The target is a DUF3168 domain-containing protein from Bacteroidaceae.

Target sequence: MSLSVAEHILSRMNLSEELKVKVGDRMYPVALSAETKFPFICYERTSVSPLRTKDIRSGEDAVTVDVFVFSDNYKESVQVAEMVRKTLDCTGGIYSTFQVTECYMEDAMESFSENVYMQQLVFNLTTTSV

Starting binder sequence: SLNLSPAEIREYERRLREAQAELRRLEAEMREAFARDAAAGLSEAVQFRRRHPYRKQRGPIILEILLLRRILQAAAQ

In silico complex, binder last:
Amino acid sequence: MSLSVAEHILSRMNLSEELKVKVGDRMYPVALSAETKFPFICYERTSVSPLRTKDIRSGEDAVTVDVFVFSDNYKESVQVAEMVRKTLDCTGGIYSTFQVTECYMEDAMESFSENVYMQQLVFNLTTTSV
Amino acid sequence: SLNLSPAEIREYERRLREAQAELRRLEAEMREAFARDAAAGLSEAVQFRRRHPYRKQRGPIILEILLLRRILQAAAQ
């Protein structure tokens, strides 16, 4: 389940030319690598909640994914975060073992420490098994 | 490169373990709270408001983990 959701996130982000210009291939899962080149993106599934249905194998799940943008420049962190929102918000996709029927941004927060700006974008996805 | 004493390295490693443990505790609380809210049938607006404090707490912990990893990596170079 968690790997399946990451497929939607990566597939959509890899379609964005403007993101590729800014972050290249620096888009990493949960385990924050020692990457030090700004800007870069990390993403993580933070929750899975079954929607109210009796058929668990074919039921819908509500999945929350956080996408983090890191930069040493505030304007750049915001610009890249807006590019992430643009490529992910209001999207869906069909993959080999699952389908994303809905993906929307629920929340956005920012943090700053020791010259690093972080934009935290929260996406809700609705998924079904195939 | 960053020149840290062995004692400084051990302290940064301790802080990293503590931040990671705190993140795991918060994520467990989040999962339980979100599941209860969904099962209780709370409206989307209420669920959204109840999720925000957890996300707000989580962000700074993630940033701290990043910063500690960067420091320890620089010391290993």
């Amino acid at each position: 389940m968690s790997l399946s959701v990451a497929e939607h996130i990566l597939s959509r982000m890899n379609l964005s030319e403007e993101l590729k210009v800014k972050v290249g291939d620096r888009m990493y899962p949960v385990a924050l690598s020692a990457e030090t080149k700004f800007p870069f993106i990390c993403y993580e599934r933070t929750s899975v909640s079954p929607l109210r249905t009796k058929d668990i194998r074919s039921g819908e799940d509500a999945v929350t994914v956080d996408v983090f943008v890191f930069s040493d420049n505030y304007k750049e962190s915001v610009q890249v975060a807006e590019m992430v929102r643009k490529t992910l918000d209001c999207t869906g996709g069909i993959y080999s073992t699952f389908q994303v029927t809905e993906c929307y941004m629920e929340d956005a927060m920012e943090s700053f420490s020791e010259n690093v700006y972080m934009q935290q974008l929260v996406f809700n996805l609705t998924t079904t098994s195939v | 490169s960053l020149n840290l004493s062995p004692a400084e390295i051990r302290e940064y490693e301790r802080r990293l373990r503590e931040a990671q443990a705190e993140l795991r505790r918060l994520e467990a609380e989040m999962r339980e709270a979100f599941a209860r809210d969904a099962a209780a049938g709370l409206s989307e607006a209420v669920q959204f408001r109840r999720r925000h404090p957890y996300r707000k707490q989580r962000g700074p912990i993630i940033l701290e983990i990043l910063l500690l990893r960067r420091i320890l990596q620089a010391a290993a170079q």

All structures and outcomes below are predictions from a structural model, plausible but not confirmed by measurement.

## Variant 1: F34Y+L66Q

Each variant is compared with the template, the best design so far, initially the starting binder. Binder F34, on helix 1, has no stable target contact, while L66, on helix 2, rests against target F40 and F70. With F34Y+L66Q, the design ranks far worse, and no binding pose can be placed reliably. A polar amide probably suits the aromatic patch poorly, although the two swaps are not tested separately.

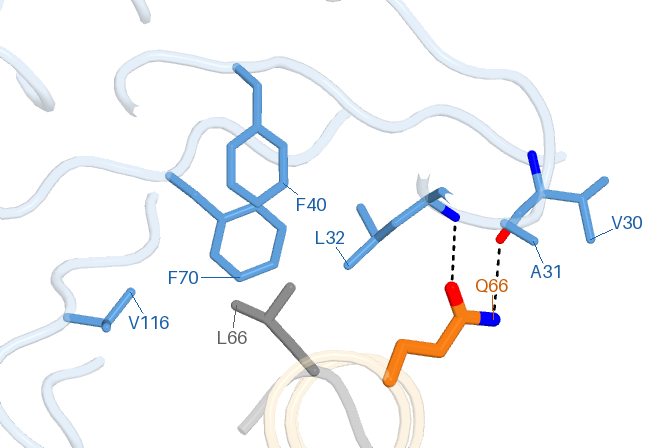
L66Q near target L32, F40 and F70, with the old side chain in gray, the new one in orange and target residues in blue. Only one of the repeated predictions is pictured each time, with dashes for its possible hydrogen bonds; some don't hold up in repeat predictions, and the text doesn't count them.

## Variant 2: F48W

F48W enlarges a helix 2 ring that lies against target E106 and D107. Predicted binding is essentially unchanged, and the template stays. The tryptophan keeps these contacts and adds hydrogen bonds to E106, including its backbone, while binder L63 reaches target M118. The additions bring no evident benefit.

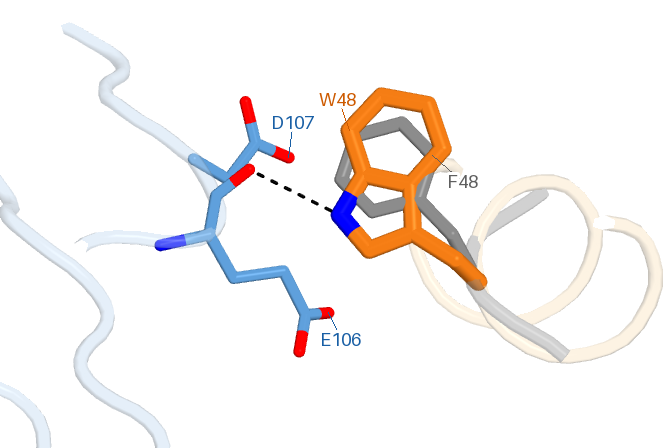
F48W beside target E106 and D107.

## Variant 3: H52L+I62Y

On helix 2, binder H52 hydrogen-bonds to target D107 and touches M109, and I62 sits against target F68. H52L+I62Y is predicted to impair binding. The leucine still touches D107 but cannot hydrogen-bond to it, and binder R55 loses contact with M109. The tyrosine retains F68, reaches target L32 and bonds to the backbone of V30. The losses around position 52 may outweigh these gains, or the larger ring may itself be a burden.

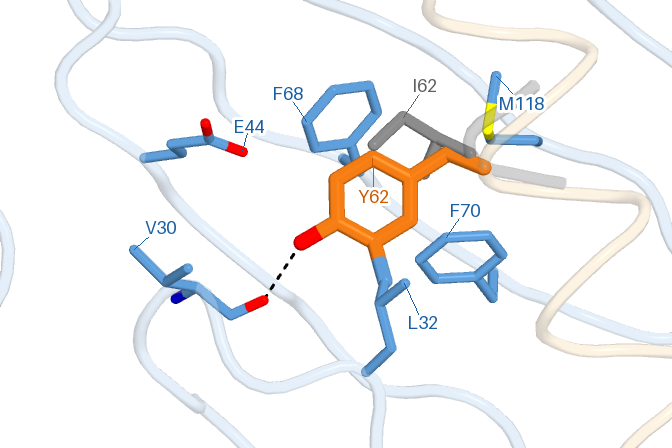
I62Y among target V30, L32 and F68.

## Variant 4: F48A

F48A removes the binder ring that contacts target E106 and D107, leaving a methyl group. This variant ranks far better and becomes the template. The alanine touches only E106. Binder L63 gains target M118, but it also does so with F48W, so that contact is an unlikely explanation. A bulky ring may hinder seating against this acidic stretch of strand, although the contacts alone do not establish why.

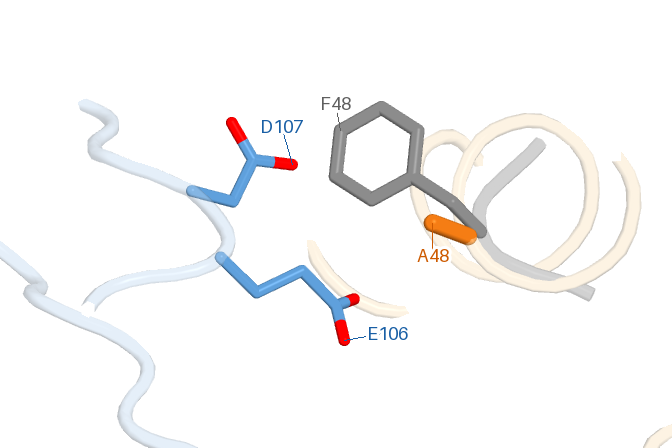
F48A next to target E106 and D107.

## Variant 5: G59I+L63Y

Binder G59, on helix 2, only grazes target S111, M118 and Q120. One turn along, L63 nestles among target F70, S111, F112, S113, V116 and M118. Predicted binding is greatly reduced by G59I+L63Y, and the model finds no dependable pose. Both swaps add bulk where the helix runs close to the target's strands, so crowding by either is plausible.

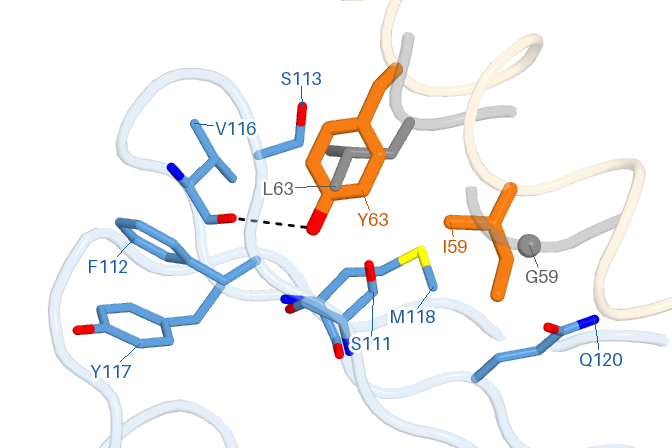
G59I+L63Y facing target S111, F112, S113, V116, M118 and Q120.

## Variant 6: H52V+I62W

H52V+I62W replaces the binder histidine that bonds to target D107 and touches M109, together with the isoleucine beside target F68. The pair ranks far worse. The valine contacts target E106 and D107 without a hydrogen bond, and the tryptophan meets V30 and F68. The binder also shifts, and its R51 and R55 lose their salt bridges to E106. Either the missing histidine or the large indole could be responsible.

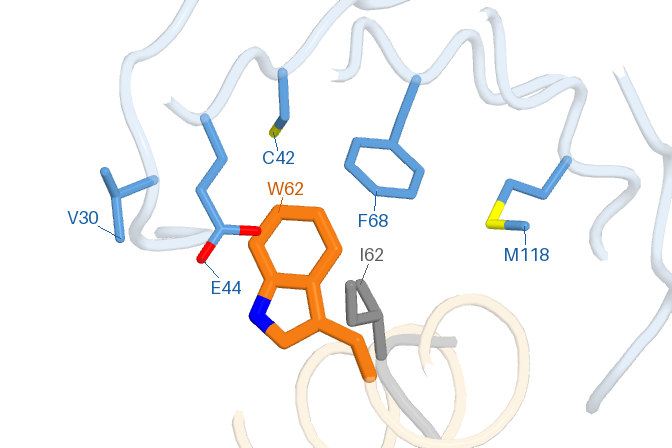
I62W with target V30, F68 and M118.

## Variant 7: H52N

H52N alone alters the binder's contact with target D107 and M109, exchanging the hydrogen-bonding ring for a smaller amide. The swap is predicted to impair binding severely. Asparagine only brushes target E106 and D107. Polarity is apparently not enough here: histidine probably has the reach and shape to bond to D107 while lying against M109.

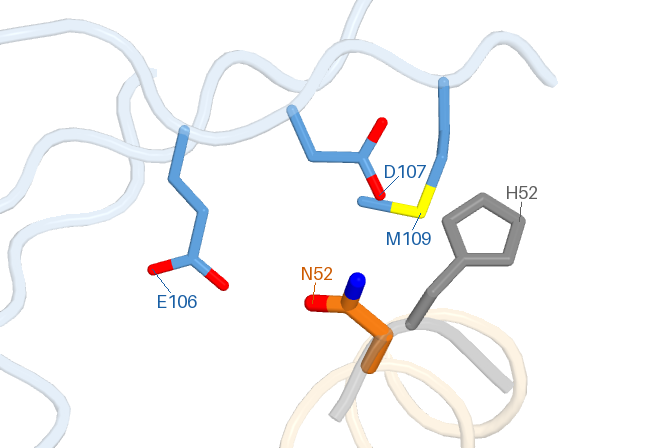
H52N near target E106, D107 and M109.

## Variant 8: L66Y+R70M

In the template, binder L66 touches target F70, while R70, a turn further along helix 2, contacts target A34 and F38 and bonds to the T36 backbone. Predicted binding is improved by L66Y+R70M, and both swaps are carried forward. The tyrosine spans target A34, F40, F70 and V116 and hydrogen-bonds to the E35 backbone. The methionine rests on T36, and binder I62 gains target M118. Tyrosine plausibly fills the aromatic patch more fully while its hydroxyl reaches the loop, but neither swap can be credited alone.

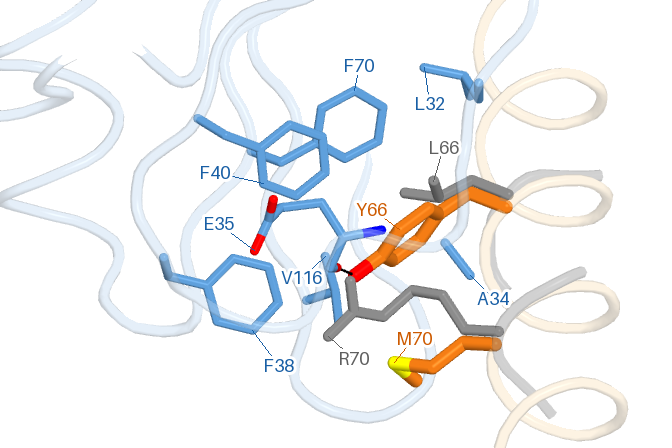
L66Y+R70M among target A34, E35, F38, F40, F70 and V116.

## Variant 9: R51N+L67M

Binder R51 forms a salt bridge with target E106, and L67, further along helix 2, lies against target S113, E114 and V116. R51N+L67M ranks far worse than the template. The asparagine hardly reaches E106, and the methionine keeps E114 and V116 but not S113. Loss of the charge pair is the likelier cause, since a short, neutral amide is a poor substitute for arginine, though its effect is not isolated.

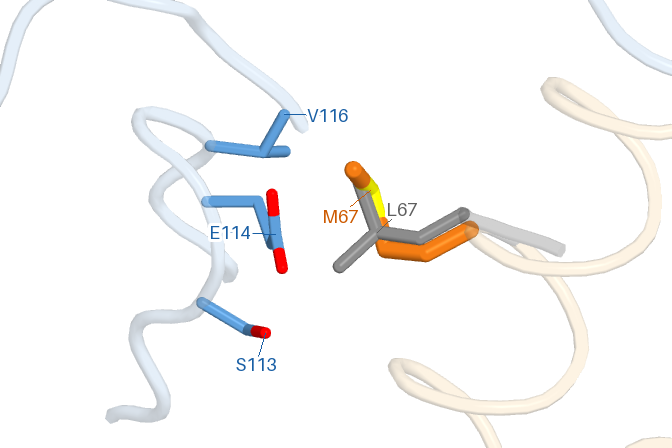
L67M beside target S113, E114 and V116.

## Variant 10: R58W+L63S

Binder R58, midway along helix 2, forms salt bridges with target E44 and D66, while L63 fills the site lined by target F70, S111 to S113, V116 and M118. With R58W+L63S, predicted binding is sharply reduced. The tryptophan lies against target T46 and D66, the serine retains only M118, and the binder moves out of its earlier position. Removing both charge pairing and nonpolar packing probably leaves the middle of the helix poorly anchored.

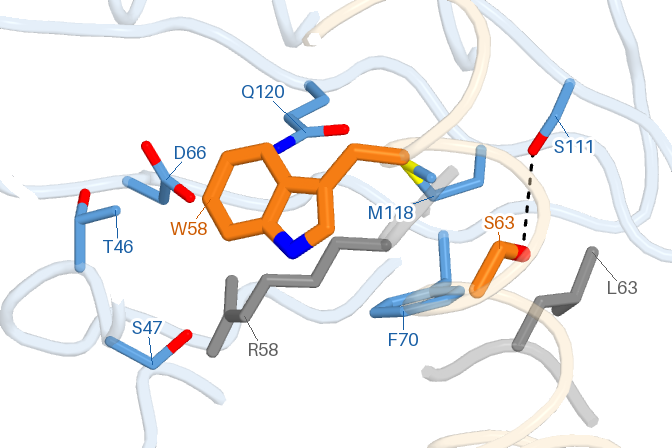
R58W+L63S with target T46, D66, F70, S111 and M118.

## Variant 11: Y66V+R69E

Binder Y66 covers the patch around target F40 and F70 and bonds to the E35 backbone, whereas R69, late in helix 2, only skims target A34. Y66V+R69E ranks about the same and is not adopted. The valine keeps F40 and F70 but loses the hydrogen bond. The glutamate contacts target A31 and L32 and bonds to the L32 backbone, and binder M70 gains target F38 and F40. These additions may offset the smaller side chain at position 66.

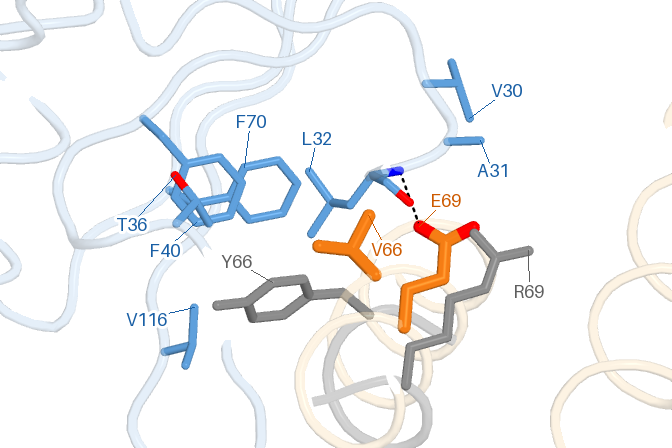
Y66V+R69E near target A31, L32, F40 and F70.

## Variant 12: A48F+Q73A

A48F+Q73A restores the ring where binder A48 touches target E106 and shortens Q73, which meets target A34 near the end of helix 2. The combination ranks worse. The phenylalanine again contacts target E106 and D107, and the new alanine makes no lasting contact. The direction agrees with the preference for a small residue 48 in variant 4, although trimming Q73 may contribute.

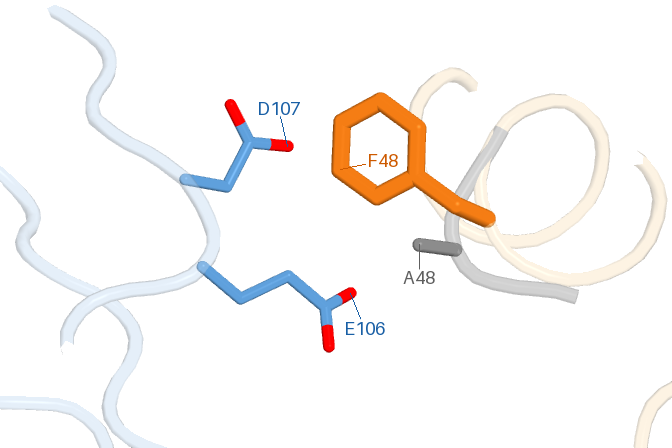
A48F alongside target E106 and D107.

## Variant 13: P60D+R69Q

Binder P60, within helix 2, makes only glancing contact with target S111, as R69 does with target A34. P60D+R69Q is predicted to improve binding and becomes the template. The aspartate hydrogen-bonds to S111, while the glutamine just brushes target L32 and S33. Nearby, binder K56 gains contact with target M109 and a bond to the E110 backbone, and the backbone of binder R55 bonds to target Q120. Replacing a proline may let the helix settle against these strands, but the swaps are only tested together.

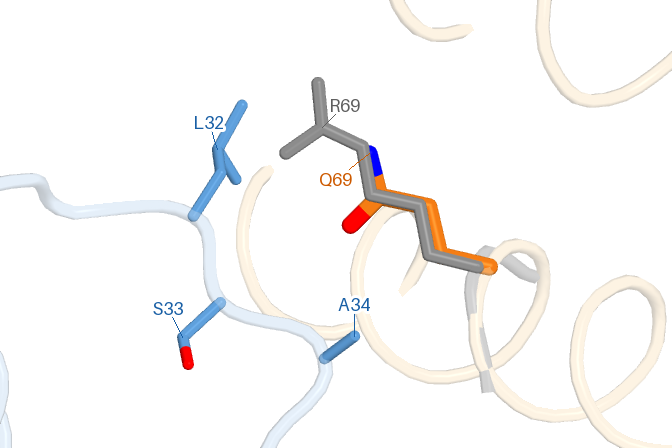
R69Q beside target L32, S33 and A34.

## Variant 14: R58L+L63V

R58L+L63V replaces the binder arginine paired with target E44 and D66 and shortens the leucine seated among target F70, V116 and their neighbours. Predicted binding is reduced. The new L58 forms no salt bridge and scarcely reaches target D66 and Q120. The valine keeps target S111, F112, S113 and M118 but loses F70 and V116. That remaining packing may explain why the penalty is milder than in variant 10.

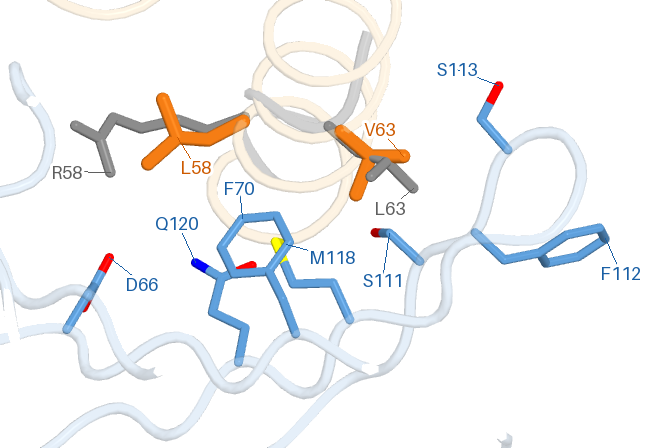
R58L+L63V facing target D66, F70, S111, F112, S113 and M118.

## Variant 15: L67E

L67E introduces a charge where the binder's leucine rests on target S113, E114 and V116. Predicted binding is about unchanged, so the template keeps leucine. The glutamate trades this packing for a hydrogen bond to S113, suggesting that position 67 need not be nonpolar.

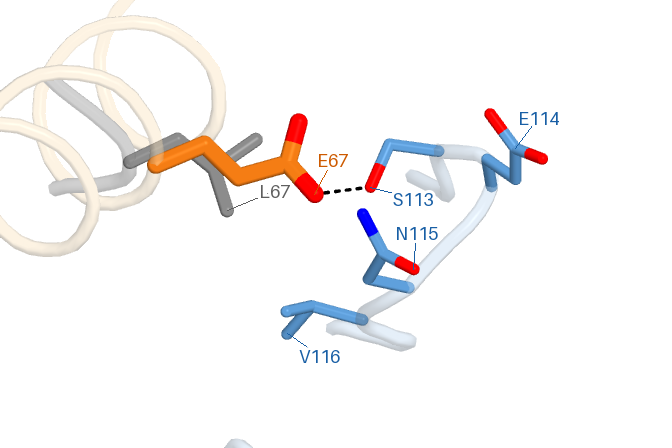
L67E next to target S113, E114 and V116.

## Variant 16: L26V

L26V shortens a residue on the binder's helix 1 that has no persistent contact with the target. The variant ranks roughly level with the template and is not kept. Valine makes no steady contact either, as expected for a conservative swap away from the interface.

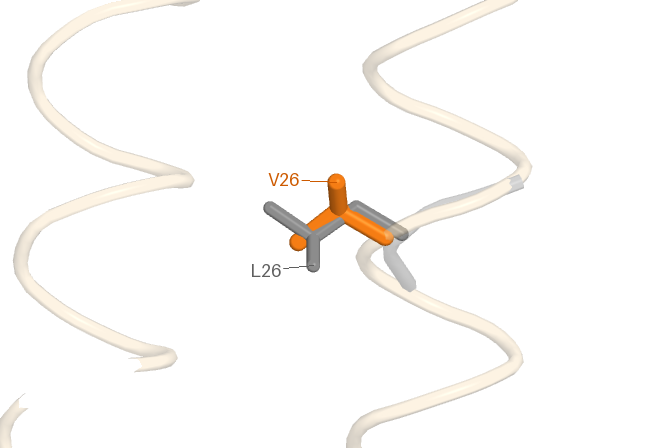
L26V, with no target residue close enough to be drawn.

## Variant 17: Q69W+Q73W

Binder Q69 lightly touches target L32 and S33, and Q73 skims target A34 and T36. Q69W+Q73W leaves predicted binding largely unchanged, and the template stands. Binder W69 now lies on L32 and W73 on A34 and T36, while binder A48 loses contact with target E106. Extra bulk against this loop appears to be tolerated without offering a net advantage.

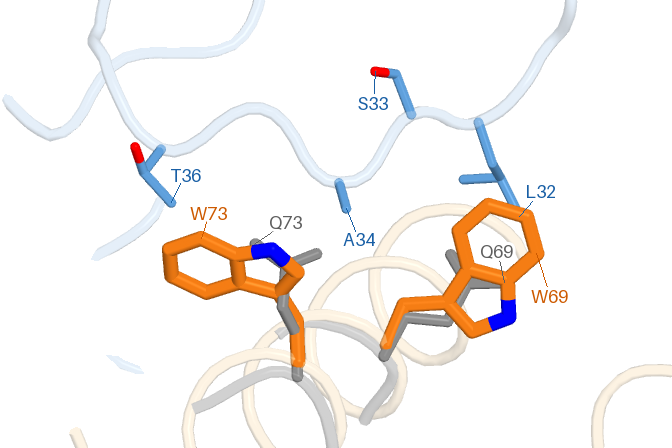
Q69W+Q73W along target L32, S33, A34 and T36.

## Variant 18: Y66E

Y66E replaces the binder tyrosine that, in the current template, contacts target S33, F38, F40, F70 and V116 and bonds to the E35 backbone. The variant ranks worse. Of those partners, the glutamate retains only F70. A carboxylate probably covers this nonpolar patch poorly and is costly to remove from water, consistent with the result for the glutamine-containing variant 1.

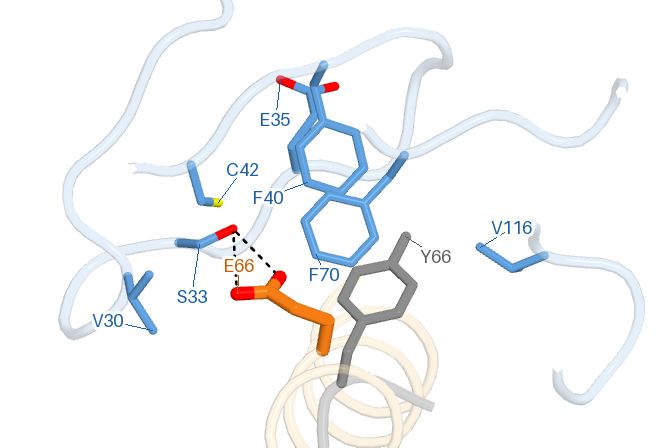
Y66E among target S33, E35, F40, F70 and V116.

## The best design and what the target favors

Variant 13 is the best design overall. It carries F48A+P60D+L66Y+R69Q+R70M and ranks far better than the starting binder, with a confidently predicted interface.

Final binder sequence: SLNLSPAEIREYERRLREAQAELRRLEAEMREAFARDAAAGLSEAVQARRRHPYRKQRGDIILEIYLLQMILQAAAQ

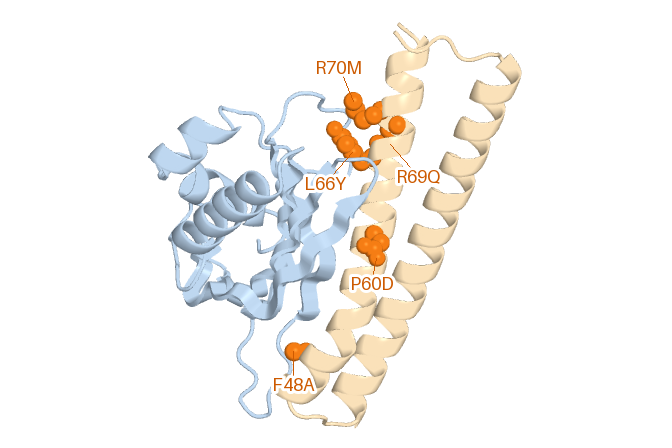
The final complex, with the target in pale blue, the binder in pale orange and side chains that differ from the start as orange spheres.

The predictions favor a binder whose helix 2 pairs with the target's acidic strand residues and then covers its aromatic patch. On the polar side, they favor arginine at binder positions 51 and 55 for target E106, arginine at 58 for target E44 and D66, and histidine at 52 for target D107 and M109. Position 48 does best with a small side chain such as alanine. Single swaps support the preferences at 48 and 52, whereas the arginines are inferred from contacts and, for 51 and 58, paired swaps.

On the nonpolar side, the favored binder residues are isoleucine at 62 against target F68, leucine at 63 against target F70, V116 and M118, and a hydrophobic residue at 66 against target F40 and F70. Tyrosine at 66 is favored in combination with methionine at 70, as is aspartate at 60, bonding to target S111, with glutamine at 69. Binder positions 26, 67, 69 and 73 appear more permissive.

The predictions argue against an aromatic ring at 48, replacing the histidine at 52, and a strongly polar side chain at 66. With less certainty, because the swaps are paired, they also disfavor removing the charge at 51 or 58, adding bulk at 59 or 62, and making residue 63 larger or smaller than leucine.